# Annotated Walk-Through: An Antibody Fv Against a Halobacterial Fido Domain-Containing Protein

The target is a Fido domain-containing protein from Halobacteria; the sequence shown may be only one domain of it.

Target sequence: MADDMLPTPEEILATHEELEDAYNMQYTGTRVPAPKLDLRDILQECEQYERPYFRAACLLRQLITMHLFEDGNKRTAWVTTREYLSRLDEVPAERGPTSERVLKRIRRYDVGEIAEWLEKGEIDKDRLQP

Starting antibody Fv, heavy and light variable chains: VH: QVQLVQSGAEVKKPGSSVKVSCKASGYTFRTNFMHWVRQAPGQGLEWIGYIRPSSGDTEYNQKFKDKATITADESTNTAYMELSSLRSEDTAVYYCAREGLALAYWGQGTLVTVSS VL: DIQMTQSPSTLSASVGDRVTITCSASSSVWFAHWYQQKPGKAPKLLIYTTFRLQSGVPARFSGSGSGTEFTLTISSLQPDDFATYYCHQYESYPYTFGQGTKVEVK

Backbone model:
């Protein structure tokens, strides 16, 4: 069920290219020679989780931390993750600008902690400090 | 297919209240945010607030905090907005809208007319 | 509050014209969303997340922008496109719409 809704490497790349164009990004393109292969590896890792919010959390974390693009990694990851959840008729629980703070500090949280944040809006806010 | 069907038009006297309903179908009602938006005659759109039915989590535009009360009933997949102490400037079309990747689905609107 | 200010308030155009509507946010947002509304009808989502076309929306519509400046473009205006257009942010409370831009027959 959830496997049918995960994006493909091509969809993620297309999303990023559209963001580059729409936002007139100063730095464009990828930082890696074979971005489709890296994206395939990310998707294979995230497919190992059975629950959709864990898959979403894995996508979000991996797309941000792997830093495949010159610019727009967080926005690409966020758009990709929100669109994945939307295919499953779900939305992230967090409402408002706190999302940007979490995304900037995403390495401080594991996949399970990010999944709880996406599903219920619960996260250890002590780790949002600089 | 997502559908939002609102209750019919209301004509009310100043000082009374009205409760507008929005019955949802075609999606997971309990975990998705339902918004209310008003449009006064000849005017633009104003966000009133939202509810997440499963948790009762609500947020209101401060302008409407003492005017509107938003609730939801999961057993009937219905959201409600009650407007209290009605005045003539509350005359407007009131829409419910389901949040997704923006407000993708809208009810047909409920005209509330407040006149003596 | 983040104010969304649209320009122009009213636009007269002919079929085939390229139409551009701008939306200026009083402080930075990640995304803007665009709606079309015809008299007596509910708003219809056109563009979400600044650049994504909603299902069923013709390719002549496009969106772009970032930070405080966003645009909706209709590449070649069609008769069905005479309507009022609203931009929208829902990142900061209260969520706000622009005041609207009415596109009329010239």
């Amino acid at each position: 069920m959830a496997d049918d809704m995960l994006p493909t490497p091509e969809e993620i790349l297309a999303t990023h290219e559209e963001l580059e164009d729409a936002y007139n990004m100063q730095y464009t393109g990828t930082r890696v020679p074979a971005p489709k292969l890296d994206l395939r590896d990310i998707l294979q890792e995230c497919e190992q989780y059975e629950r959709p919010y864990f898959r979403a959390a894995c996508l979000l974390r991996q797309l941000i931390t792997m830093h495949l693009f010159e610019d727009g990694n967080k926005r690409t990851a966020w758009v990709t993750t929100r669109e994945y959840l939307s295919r499953l008729d779900e939305v992230p629980a967090e409402r408002g600008p706190t999302s940007e703070r979490v995304l900037k500090r995403i390495r401080r949280y594991d996949v399970g902690e990010i999944a709880e944040w996406l599903e219920k809006g619960e996260i250890d806010k002590d780790r949002l400090q600089p | 297919q997502v559908q939002l069907v609102q209750s019919g038009a209301e004509v009310k006297k100043p000082g009374s209240s009205v409760k507008v309903s929005c019955k949802a179908s075609g999606y997971t009602f309990r975990t998705n945010f339902m918004h209310w938006v008003r449009q006064a005659p000849g005017q633009g759109l104003e966000w009133i607030g939202y509810i997440r039915p499963s948790s009762g989590d609500t947020e209101y535009n401060q302008k409407f905090k003492d005017k509107a009360t938003i609730t939801a009933d999961e057993s009937t997949n219905t959201a409600y907005m009650e407007l209290s102490s009605l005045r003539s400037e509350d005359t407007a079309v009131y829409y419910c809208a389901r949040e997704g990747l923006a407000l993708a689905y809208w009810g047909q609107g409920t005209l509330v007319t407040v006149s003596s | 509050d983040i104010q969304m200010t649209q320009s122009p308030s009213t636009l007269s155009a002919s079929v085939g014209d390229r139409v551009t509507i701008t939306c200026s946010a009083s402080s930075s947002v990640w995304f803007a969303h665009w709606y079309q509304q015809k008299p007596g009808k509910a708003p219809k989502l056109l563009i979400y997340t600044t650049f994504r076309l909603q299902s069923g929306v013709p390719a002549r519509f496009s969106g772009s922008g970032s930070g405080t400046e966003f645009t909706l473009t209709i590449s070649s205006l069609q008769p069905d496109d005479f309507a009022t257009y609203y931009c929208h942010q829902y990142e900061s409370y209260p969520y706000t719409f622009g005041q609207g831009t009415k596109v009329e027959v010239k």

Both the structures and the outcomes described here were computed by a model, not measured in an experiment. Residues are numbered sequentially along each chain, with H: marking the binder's heavy chain, L: its light chain, and no prefix the target.

## 1. Glutamate in place of L:Arg52

L:Arg52 sits in CDR-L2, the second of the light chain's three binding loops. In the starting design it formed salt bridges with target Glu18 and Glu83, and it hydrogen-bonded to and packed against Thr15. The substitution swapped a positive side chain for a negative one.

Glutamate in place of L:Arg52 was predicted to render the binder much less potent at binding the target. The model gave no reliable placement for the variant, so no new contacts can be described. A likely reason is charge: glutamate would repel the two acidic residues that arginine had paired with. The starting design remained the running best.

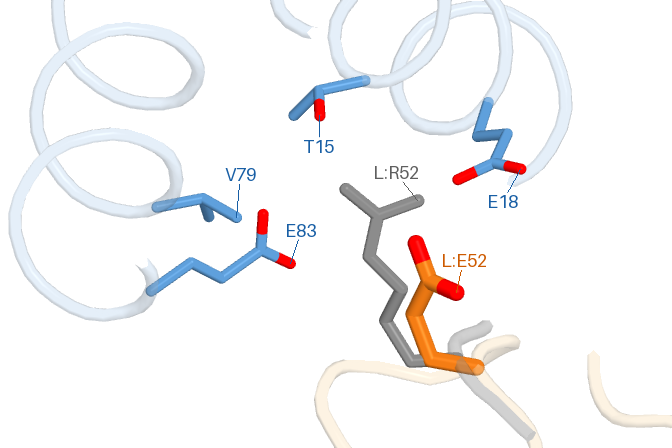
Close-up of glutamate in place of L:Arg52, with the old side chain in gray, the new one in orange and target residues Thr15, Glu18, Val79 and Glu83 in blue. Dashes in these pictures mark polar contacts in a single prediction; the text counts only contacts that most of the models share.

## 2. Asparagine in place of L:Phe31, with phenylalanine in place of L:Tyr95

L:Phe31, in CDR-L1, packed against target Tyr23, Trp78 and Val79. L:Tyr95, in CDR-L3, made only marginal contact with target Arg95. This variant changed both residues, one to a small polar side chain and the other to an aromatic ring without a hydroxyl.

With both substitutions, the binder was predicted to hold the target far less firmly. Again the model did not settle on a trustworthy arrangement. Asparagine is polar and not aromatic, so it probably suited the Trp78 and Val79 surface poorly, but the two changes came together and their effects cannot be separated. Neither was kept.

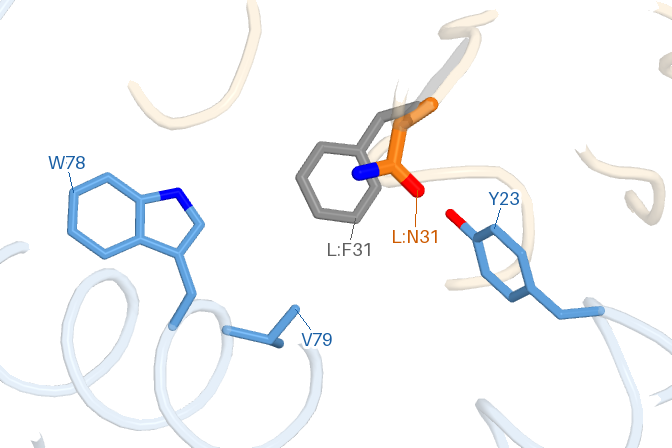
Close-up of asparagine in place of L:Phe31, laid onto the earlier design's pose, with target residues Tyr23, Trp78 and Val79.

## 3. Tyrosine in place of L:Arg52

This variant returned to L:Arg52, still paired with target Glu18 and Glu83 and in contact with Thr15. Tyrosine is large and can form hydrogen bonds, but it is normally uncharged.

According to the prediction, tyrosine in place of L:Arg52 made the binder much worse at holding the target. No dependable pose emerged, so the new side chain's contacts are unknown. The result is consistent with a need for positive charge here, since tyrosine cannot replace arginine's salt bridges. The starting design stayed in place.

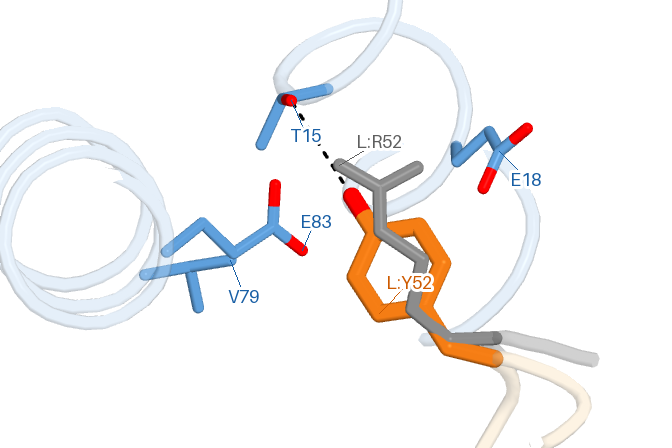
Close-up of tyrosine in place of L:Arg52, with target residues Thr15, Glu18, Val79 and Glu83.

## 4. Asparagine in place of L:Ser92, with tryptophan in place of L:Tyr95

Both residues lie in CDR-L3. L:Ser92 had no lasting contact with the target, and L:Tyr95 only grazed target Arg95. The variant introduced a larger polar side chain at the first position and a larger aromatic one at the second.

In this binder, the pair was predicted to boost binding. L:Trp95 now packed against target Arg95, while L:Asn92 came into slight contact with Pro97. Elsewhere, H:Glu99 lost its salt bridge with target Arg82. Tryptophan's broad aromatic surface probably helped it cover Arg95, although the pairing prevents firm credit to either substitution. Both were carried forward into a new running best.

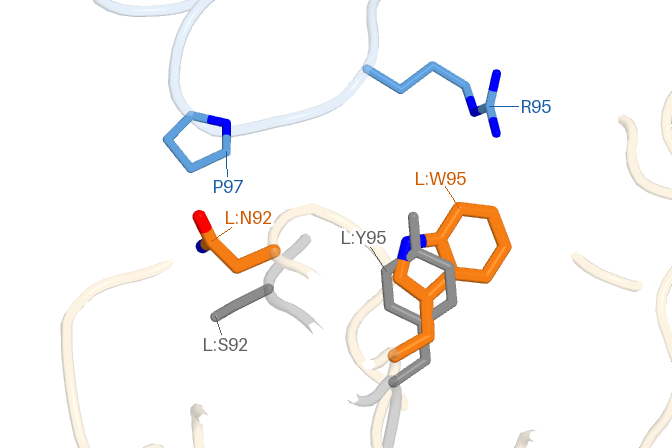
Close-up of tryptophan in place of L:Tyr95 and asparagine in place of L:Ser92, with target residues Arg95 and Pro97.

## 5. Isoleucine in place of L:Thr50, with tyrosine in place of L:Phe51

These neighbors sit in CDR-L2. L:Thr50 hydrogen-bonded to target Tyr23 and packed against it. L:Phe51 packed against Glu18, Leu19, Ala22 and Tyr23. The variant removed a hydroxyl at one position and added one at the next.

The modeled complex suggested that the pair, versus the running best, greatly loosened binding to the target. L:Ile50 still packed against Tyr23 but lost the hydrogen bond. L:Tyr51 gained one to Glu18 yet no longer packed against Tyr23. On the heavy chain, H:Tyr50 newly packed against Arg95, and H:Glu99 regained its salt bridge with Arg82. Isoleucine's inability to hydrogen-bond through its side chain may have contributed, but the two effects remain entangled. Neither substitution was kept.

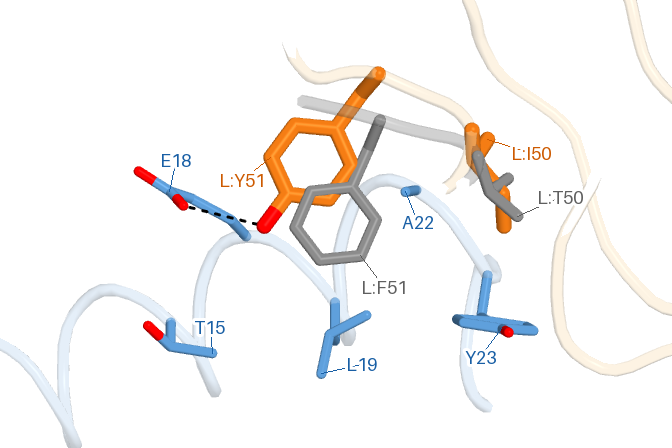
Close-up of tyrosine in place of L:Phe51 and isoleucine in place of L:Thr50, with target residues Thr15, Glu18, Leu19, Ala22 and Tyr23.

## 6. Asparagine in place of H:Thr28

H:Thr28, in CDR-H1, made two kinds of hydrogen bond to target Asp89, one from its backbone and one from its side chain. Asparagine is also polar and uncharged.

Asparagine in place of H:Thr28 was predicted to render the binder more potent at binding the target. Only the backbone hydrogen bond to Asp89 remained, so the listed contacts do not explain the gain. H:Asn28 joined the running best.

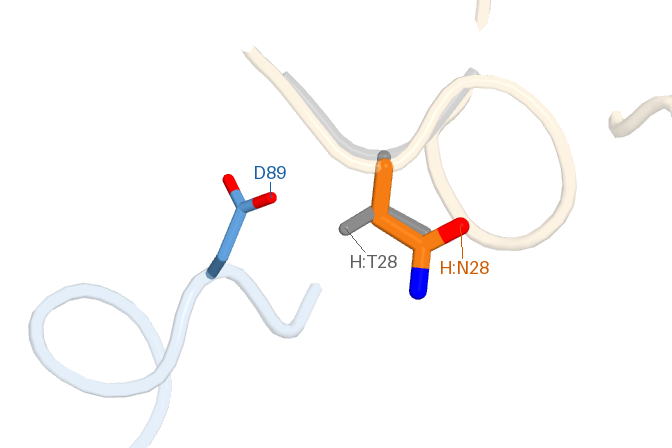
Close-up of asparagine in place of H:Thr28, with target residue Asp89.

## 7. Alanine in place of L:Thr50

L:Thr50 was still hydrogen-bonded to target Tyr23 and packed against it. Alanine, a smaller residue without a hydroxyl, was tested here alone.

With alanine in place of L:Thr50, the binder was predicted to hold the target far less firmly. L:Ala50 kept no stable target contact. Nearby, L:Phe31 exchanged its packing on Trp78 for packing on Tyr23, L:Phe51 lost Tyr23, and L:Ser66 gained it. On the heavy chain, H:Arg52 lost a hydrogen bond to the backbone of Val91, while H:Phe33 gained contact with Ala93. The likely cause is the loss of threonine's hydroxyl and bulk. Threonine was retained.

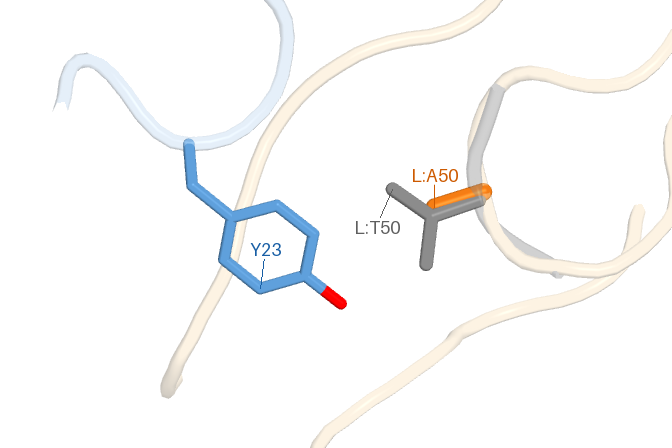
Close-up of alanine in place of L:Thr50, with target residue Tyr23.

## 8. Leucine in place of L:Val29, with serine in place of L:Asn92

L:Val29, in CDR-L1, had no lasting target contact. Neither, by this stage, did L:Asn92 in CDR-L3. The variant changed one nonpolar residue for a slightly larger one and restored the original serine at position 92.

According to the prediction, this pair made the binder no better or worse at holding the target. L:Leu29 remained without a steady contact, and L:Ser92 brushed against target Pro97. H:Phe33 gained packing on Ala93, and L:Ser66 on Tyr23. Both altered positions contributed little direct contact before or after, which fits the small overall effect. The running best kept L:Val29 and L:Asn92.

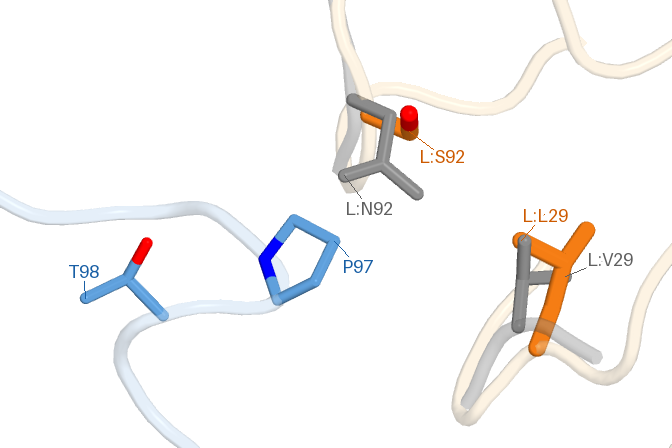
Close-up of serine in place of L:Asn92 and leucine in place of L:Val29, with target residues Pro97 and Thr98.

## 9. Threonine in place of L:Phe31

In the running best, L:Phe31 packed against target Trp78 and Val79. Threonine is smaller and lacks an aromatic ring. Here position 31 was changed on its own.

In this binder, threonine in place of L:Phe31 was predicted to reduce binding sharply. L:Thr31 made only slight contact with Tyr23, and the packing on Trp78 and Val79 was gone. The small side chain probably could not replace phenylalanine's broad nonpolar surface. Phenylalanine stayed.

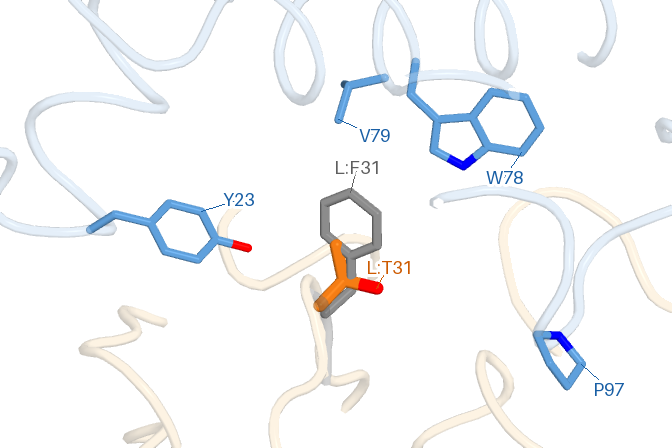
Close-up of threonine in place of L:Phe31, with target residues Tyr23, Trp78, Val79 and Pro97.

## 10. Arginine in place of H:Asn28, with histidine in place of L:Phe51

H:Asn28 made a backbone hydrogen bond to target Asp89. L:Phe51 packed against Glu18, Leu19, Ala22 and Tyr23. The variant added positive charge in CDR-H1 and a smaller, more polar ring in CDR-L2.

The modeled complex suggested that the pair, versus the running best, greatly loosened binding to the target. H:Arg28 formed a salt bridge with Glu90 in place of the contact with Asp89. L:His51 kept its packing except on Tyr23. H:Phe33 gained contact with Ala93 and L:Tyr93 with Gly96, while H:Arg52 lost its hydrogen bond to the backbone of Val91. Histidine's greater polarity may have suited this partly nonpolar surface less well, but the variant does not isolate that effect. Neither substitution was carried forward.

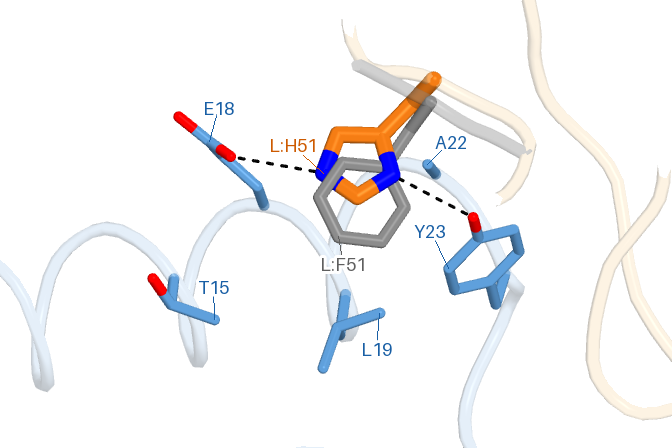
Close-up of histidine in place of L:Phe51, with target residues Thr15, Glu18, Leu19, Ala22 and Tyr23.

## 11. Glutamine in place of L:Arg52

L:Arg52 still held salt bridges with target Glu18 and Glu83 and a hydrogen bond to Thr15. Glutamine is polar and fairly long, but neutral.

Glutamine in place of L:Arg52 was predicted to render the binder less potent at binding the target. L:Gln52 kept only a hydrogen bond to Glu83. New packing appeared elsewhere, from H:Phe33 to Ala93, L:Phe31 to Arg75 and L:Tyr93 to Gly96. The probable reason is that a neutral side chain cannot form arginine's salt bridges. Arginine was retained.

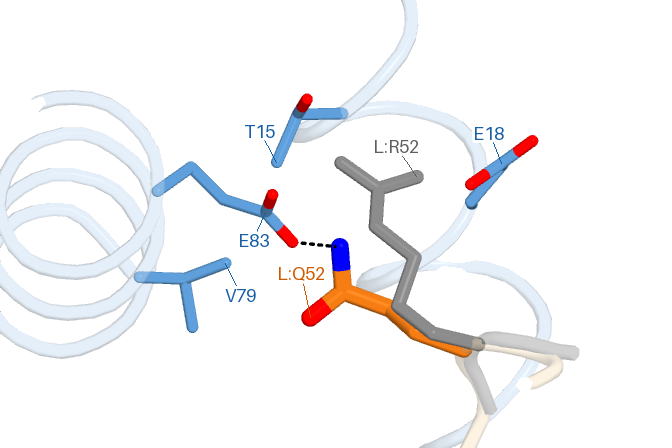
Close-up of glutamine in place of L:Arg52, with target residues Thr15, Glu18, Val79 and Glu83.

## 12. Arginine in place of H:Glu99

H:Glu99, in CDR-H3, formed a salt bridge with target Arg95 and packed against Arg95 and Val91. The substitution reversed its charge.

With arginine in place of H:Glu99, the binder was predicted to hold the target far less firmly. The model offered no pose sound enough for reading contacts. Repulsion between the new arginine and target Arg95 is a plausible reason. H:Glu99 remained.

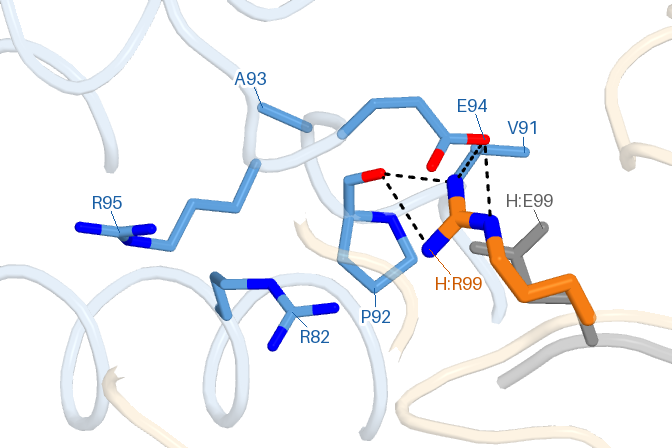
Close-up of arginine in place of H:Glu99, with target residues Arg82, Val91, Pro92, Ala93, Glu94 and Arg95.

## 13. Glutamate in place of H:Phe33

H:Phe33, in CDR-H1, packed against target Val91 and Arg95. Glutamate offered a negative charge instead of an aromatic ring.

According to the prediction, glutamate in place of H:Phe33 made the binder worse at holding the target. H:Glu33 did form a salt bridge with Arg95, and L:Tyr90 gained a hydrogen bond to Arg82 and packing on Arg82 and Arg95. These gains evidently did not offset the change, perhaps because charged glutamate is a poor partner for nonpolar Val91. Phenylalanine was kept.

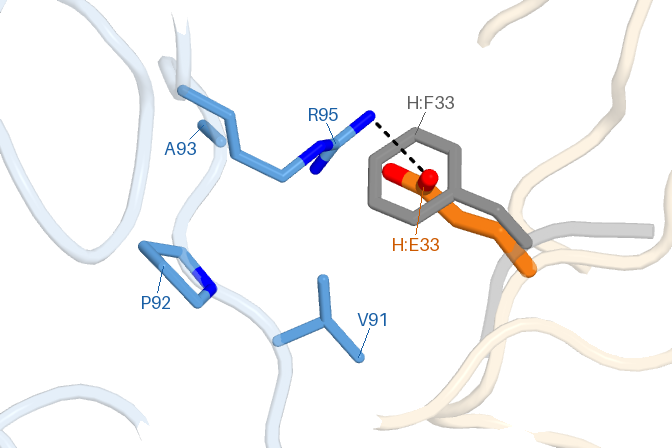
Close-up of glutamate in place of H:Phe33, with target residues Val91, Pro92, Ala93 and Arg95.

## 14. Asparagine in place of H:Arg52, with phenylalanine in place of H:Arg98

H:Arg52, in CDR-H2, hydrogen-bonded through its side chain to the backbone of target Val91. H:Arg98, in CDR-H3, formed a salt bridge with Asp89. Both substitutions removed a positive charge.

In this binder, the pair was predicted to reduce binding greatly. The new arrangement was too uncertain to interpret. Phenylalanine cannot form a salt bridge with Asp89, which may be part of the cause, but the separate contributions are unknown. Both arginines stayed.

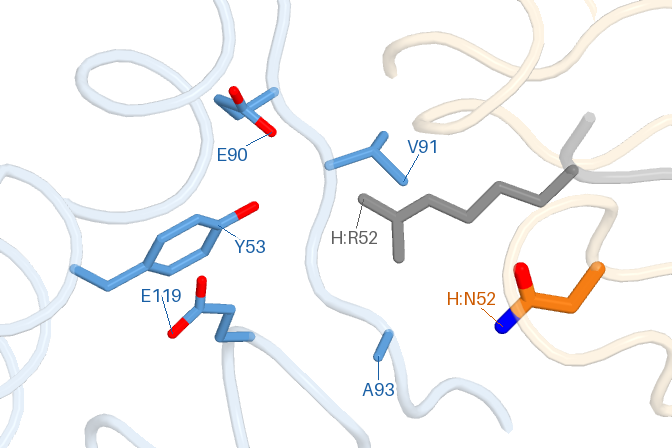
Close-up of asparagine in place of H:Arg52, with target residues Tyr53, Glu90, Val91, Ala93 and Glu119.

## 15. Leucine in place of H:Glu99

H:Glu99 again started with its salt bridge to target Arg95 and its packing on Val91 and Arg95. Leucine is nonpolar and uncharged.

The modeled complex suggested that leucine in place of H:Glu99, versus the running best, greatly loosened binding to the target. The contacts of the new side chain could not be placed with confidence. Leucine cannot pair with Arg95's charge, a likely reason that also fits the arginine variant at this position. Glutamate remained.

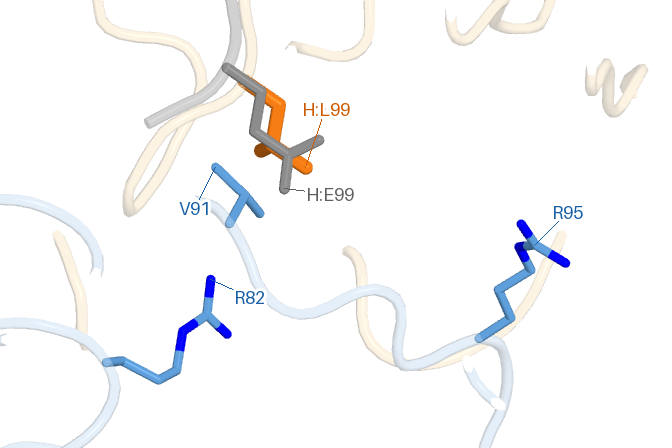
Close-up of leucine in place of H:Glu99, with target residues Arg82, Val91 and Arg95.

## 16. Leucine in place of H:Gly100

H:Gly100, in CDR-H3, made a backbone hydrogen bond to target Arg82. Glycine has no side chain beyond hydrogen, so leucine added nonpolar bulk.

Leucine in place of H:Gly100 was predicted to render the binder more potent at binding the target. H:Leu100 packed against Ser86 and Asp89, though its backbone hydrogen bond to Arg82 disappeared. L:Tyr90 gained a hydrogen bond to Arg82, and H:Phe33 packed on Ala93. The added side-chain surface probably helped. H:Leu100 entered the running best.

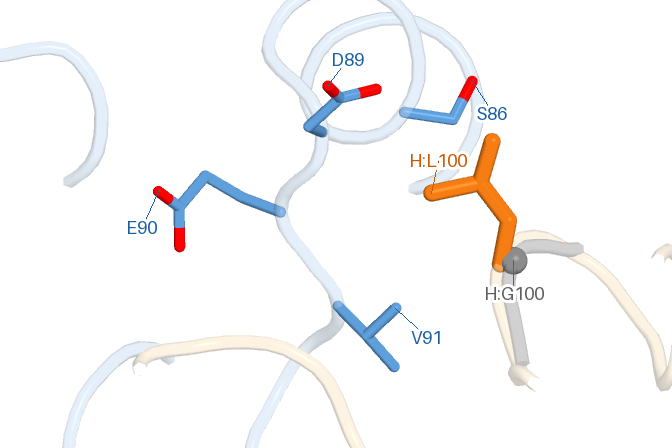
Close-up of leucine in place of H:Gly100, with target residues Ser86, Asp89, Glu90 and Val91.

## 17. Aspartate in place of H:Leu101

H:Leu101, next along CDR-H3, packed against target Arg82, Glu83 and Ser86. Aspartate is smaller and negatively charged.

With aspartate in place of H:Leu101, the binder was predicted to hold the target less firmly. H:Asp101 formed a hydrogen bond to Ser86, but the packing was lost. L:Phe31 and L:Ser66 gained contact with Tyr23, while L:Tyr90 lost its hydrogen bond to Arg82. Aspartate's smaller, charged side chain probably could not replace leucine's nonpolar surface. Leucine was retained.

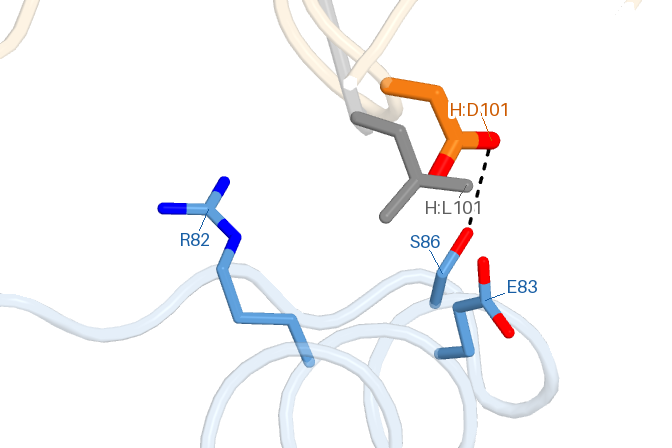
Close-up of aspartate in place of H:Leu101, with target residues Arg82, Glu83 and Ser86.

## The final design

The overall best was the variant from trial 16. It differs from the start by H:Asn28, H:Leu100, L:Asn92 and L:Trp95, and its predicted improvement over the start was large.

Final antibody Fv, heavy and light variable chains: VH: QVQLVQSGAEVKKPGSSVKVSCKASGYNFRTNFMHWVRQAPGQGLEWIGYIRPSSGDTEYNQKFKDKATITADESTNTAYMELSSLRSEDTAVYYCARELLALAYWGQGTLVTVSS VL: DIQMTQSPSTLSASVGDRVTITCSASSSVWFAHWYQQKPGKAPKLLIYTTFRLQSGVPARFSGSGSGTEFTLTISSLQPDDFATYYCHQYENYPWTFGQGTKVEVK

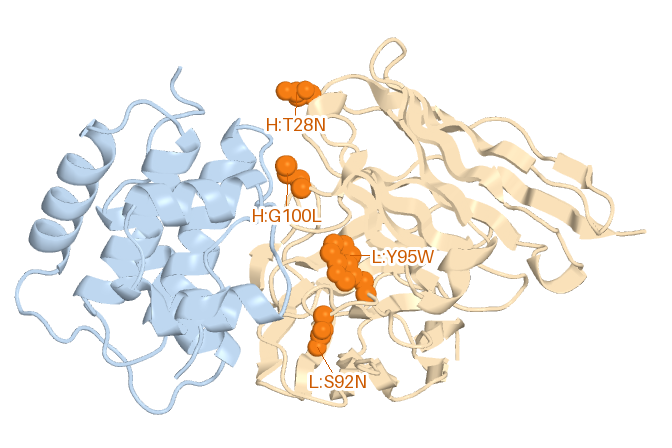
The whole final complex, with the target in pale blue, the binder in pale orange and the side chains that differ from the start shown as orange spheres.

## What this target wants from a binder

The predictions favor matching charge at two places. L:52 wants arginine facing target Glu18 and Glu83: neutral glutamine was predicted to weaken binding, and glutamate and tyrosine to weaken it greatly. H:99 wants glutamate facing Arg95, since both arginine and leucine brought large predicted losses.

Other positions favor nonpolar or aromatic surface. L:31 suits phenylalanine against Trp78 and Val79, and H:33 suits phenylalanine against Val91 and Arg95, even though glutamate there could form a salt bridge. H:101 favors leucine over aspartate, and H:100 favors leucine over glycine. At L:50, threonine's small side chain with a hydroxyl suits Tyr23, and alanine was not an adequate substitute.

Some lessons stay tentative. Phenylalanine at L:51 looks valuable, but both alternatives were tested alongside other changes. The same caution applies to H:Arg52 and H:Arg98. L:Trp95 and L:Asn92 were favored as a pair, so their shares are unresolved. H:28 favored asparagine over threonine for reasons the contacts do not reveal.

For a new binder, the predictions favor keeping positive charge near Glu18 and Glu83, negative charge near Arg95, and ample nonpolar surface against Trp78, Val79 and Val91. They advise against reversing those charges, shrinking the key aromatic residues, or assuming that one new polar contact will repay lost packing.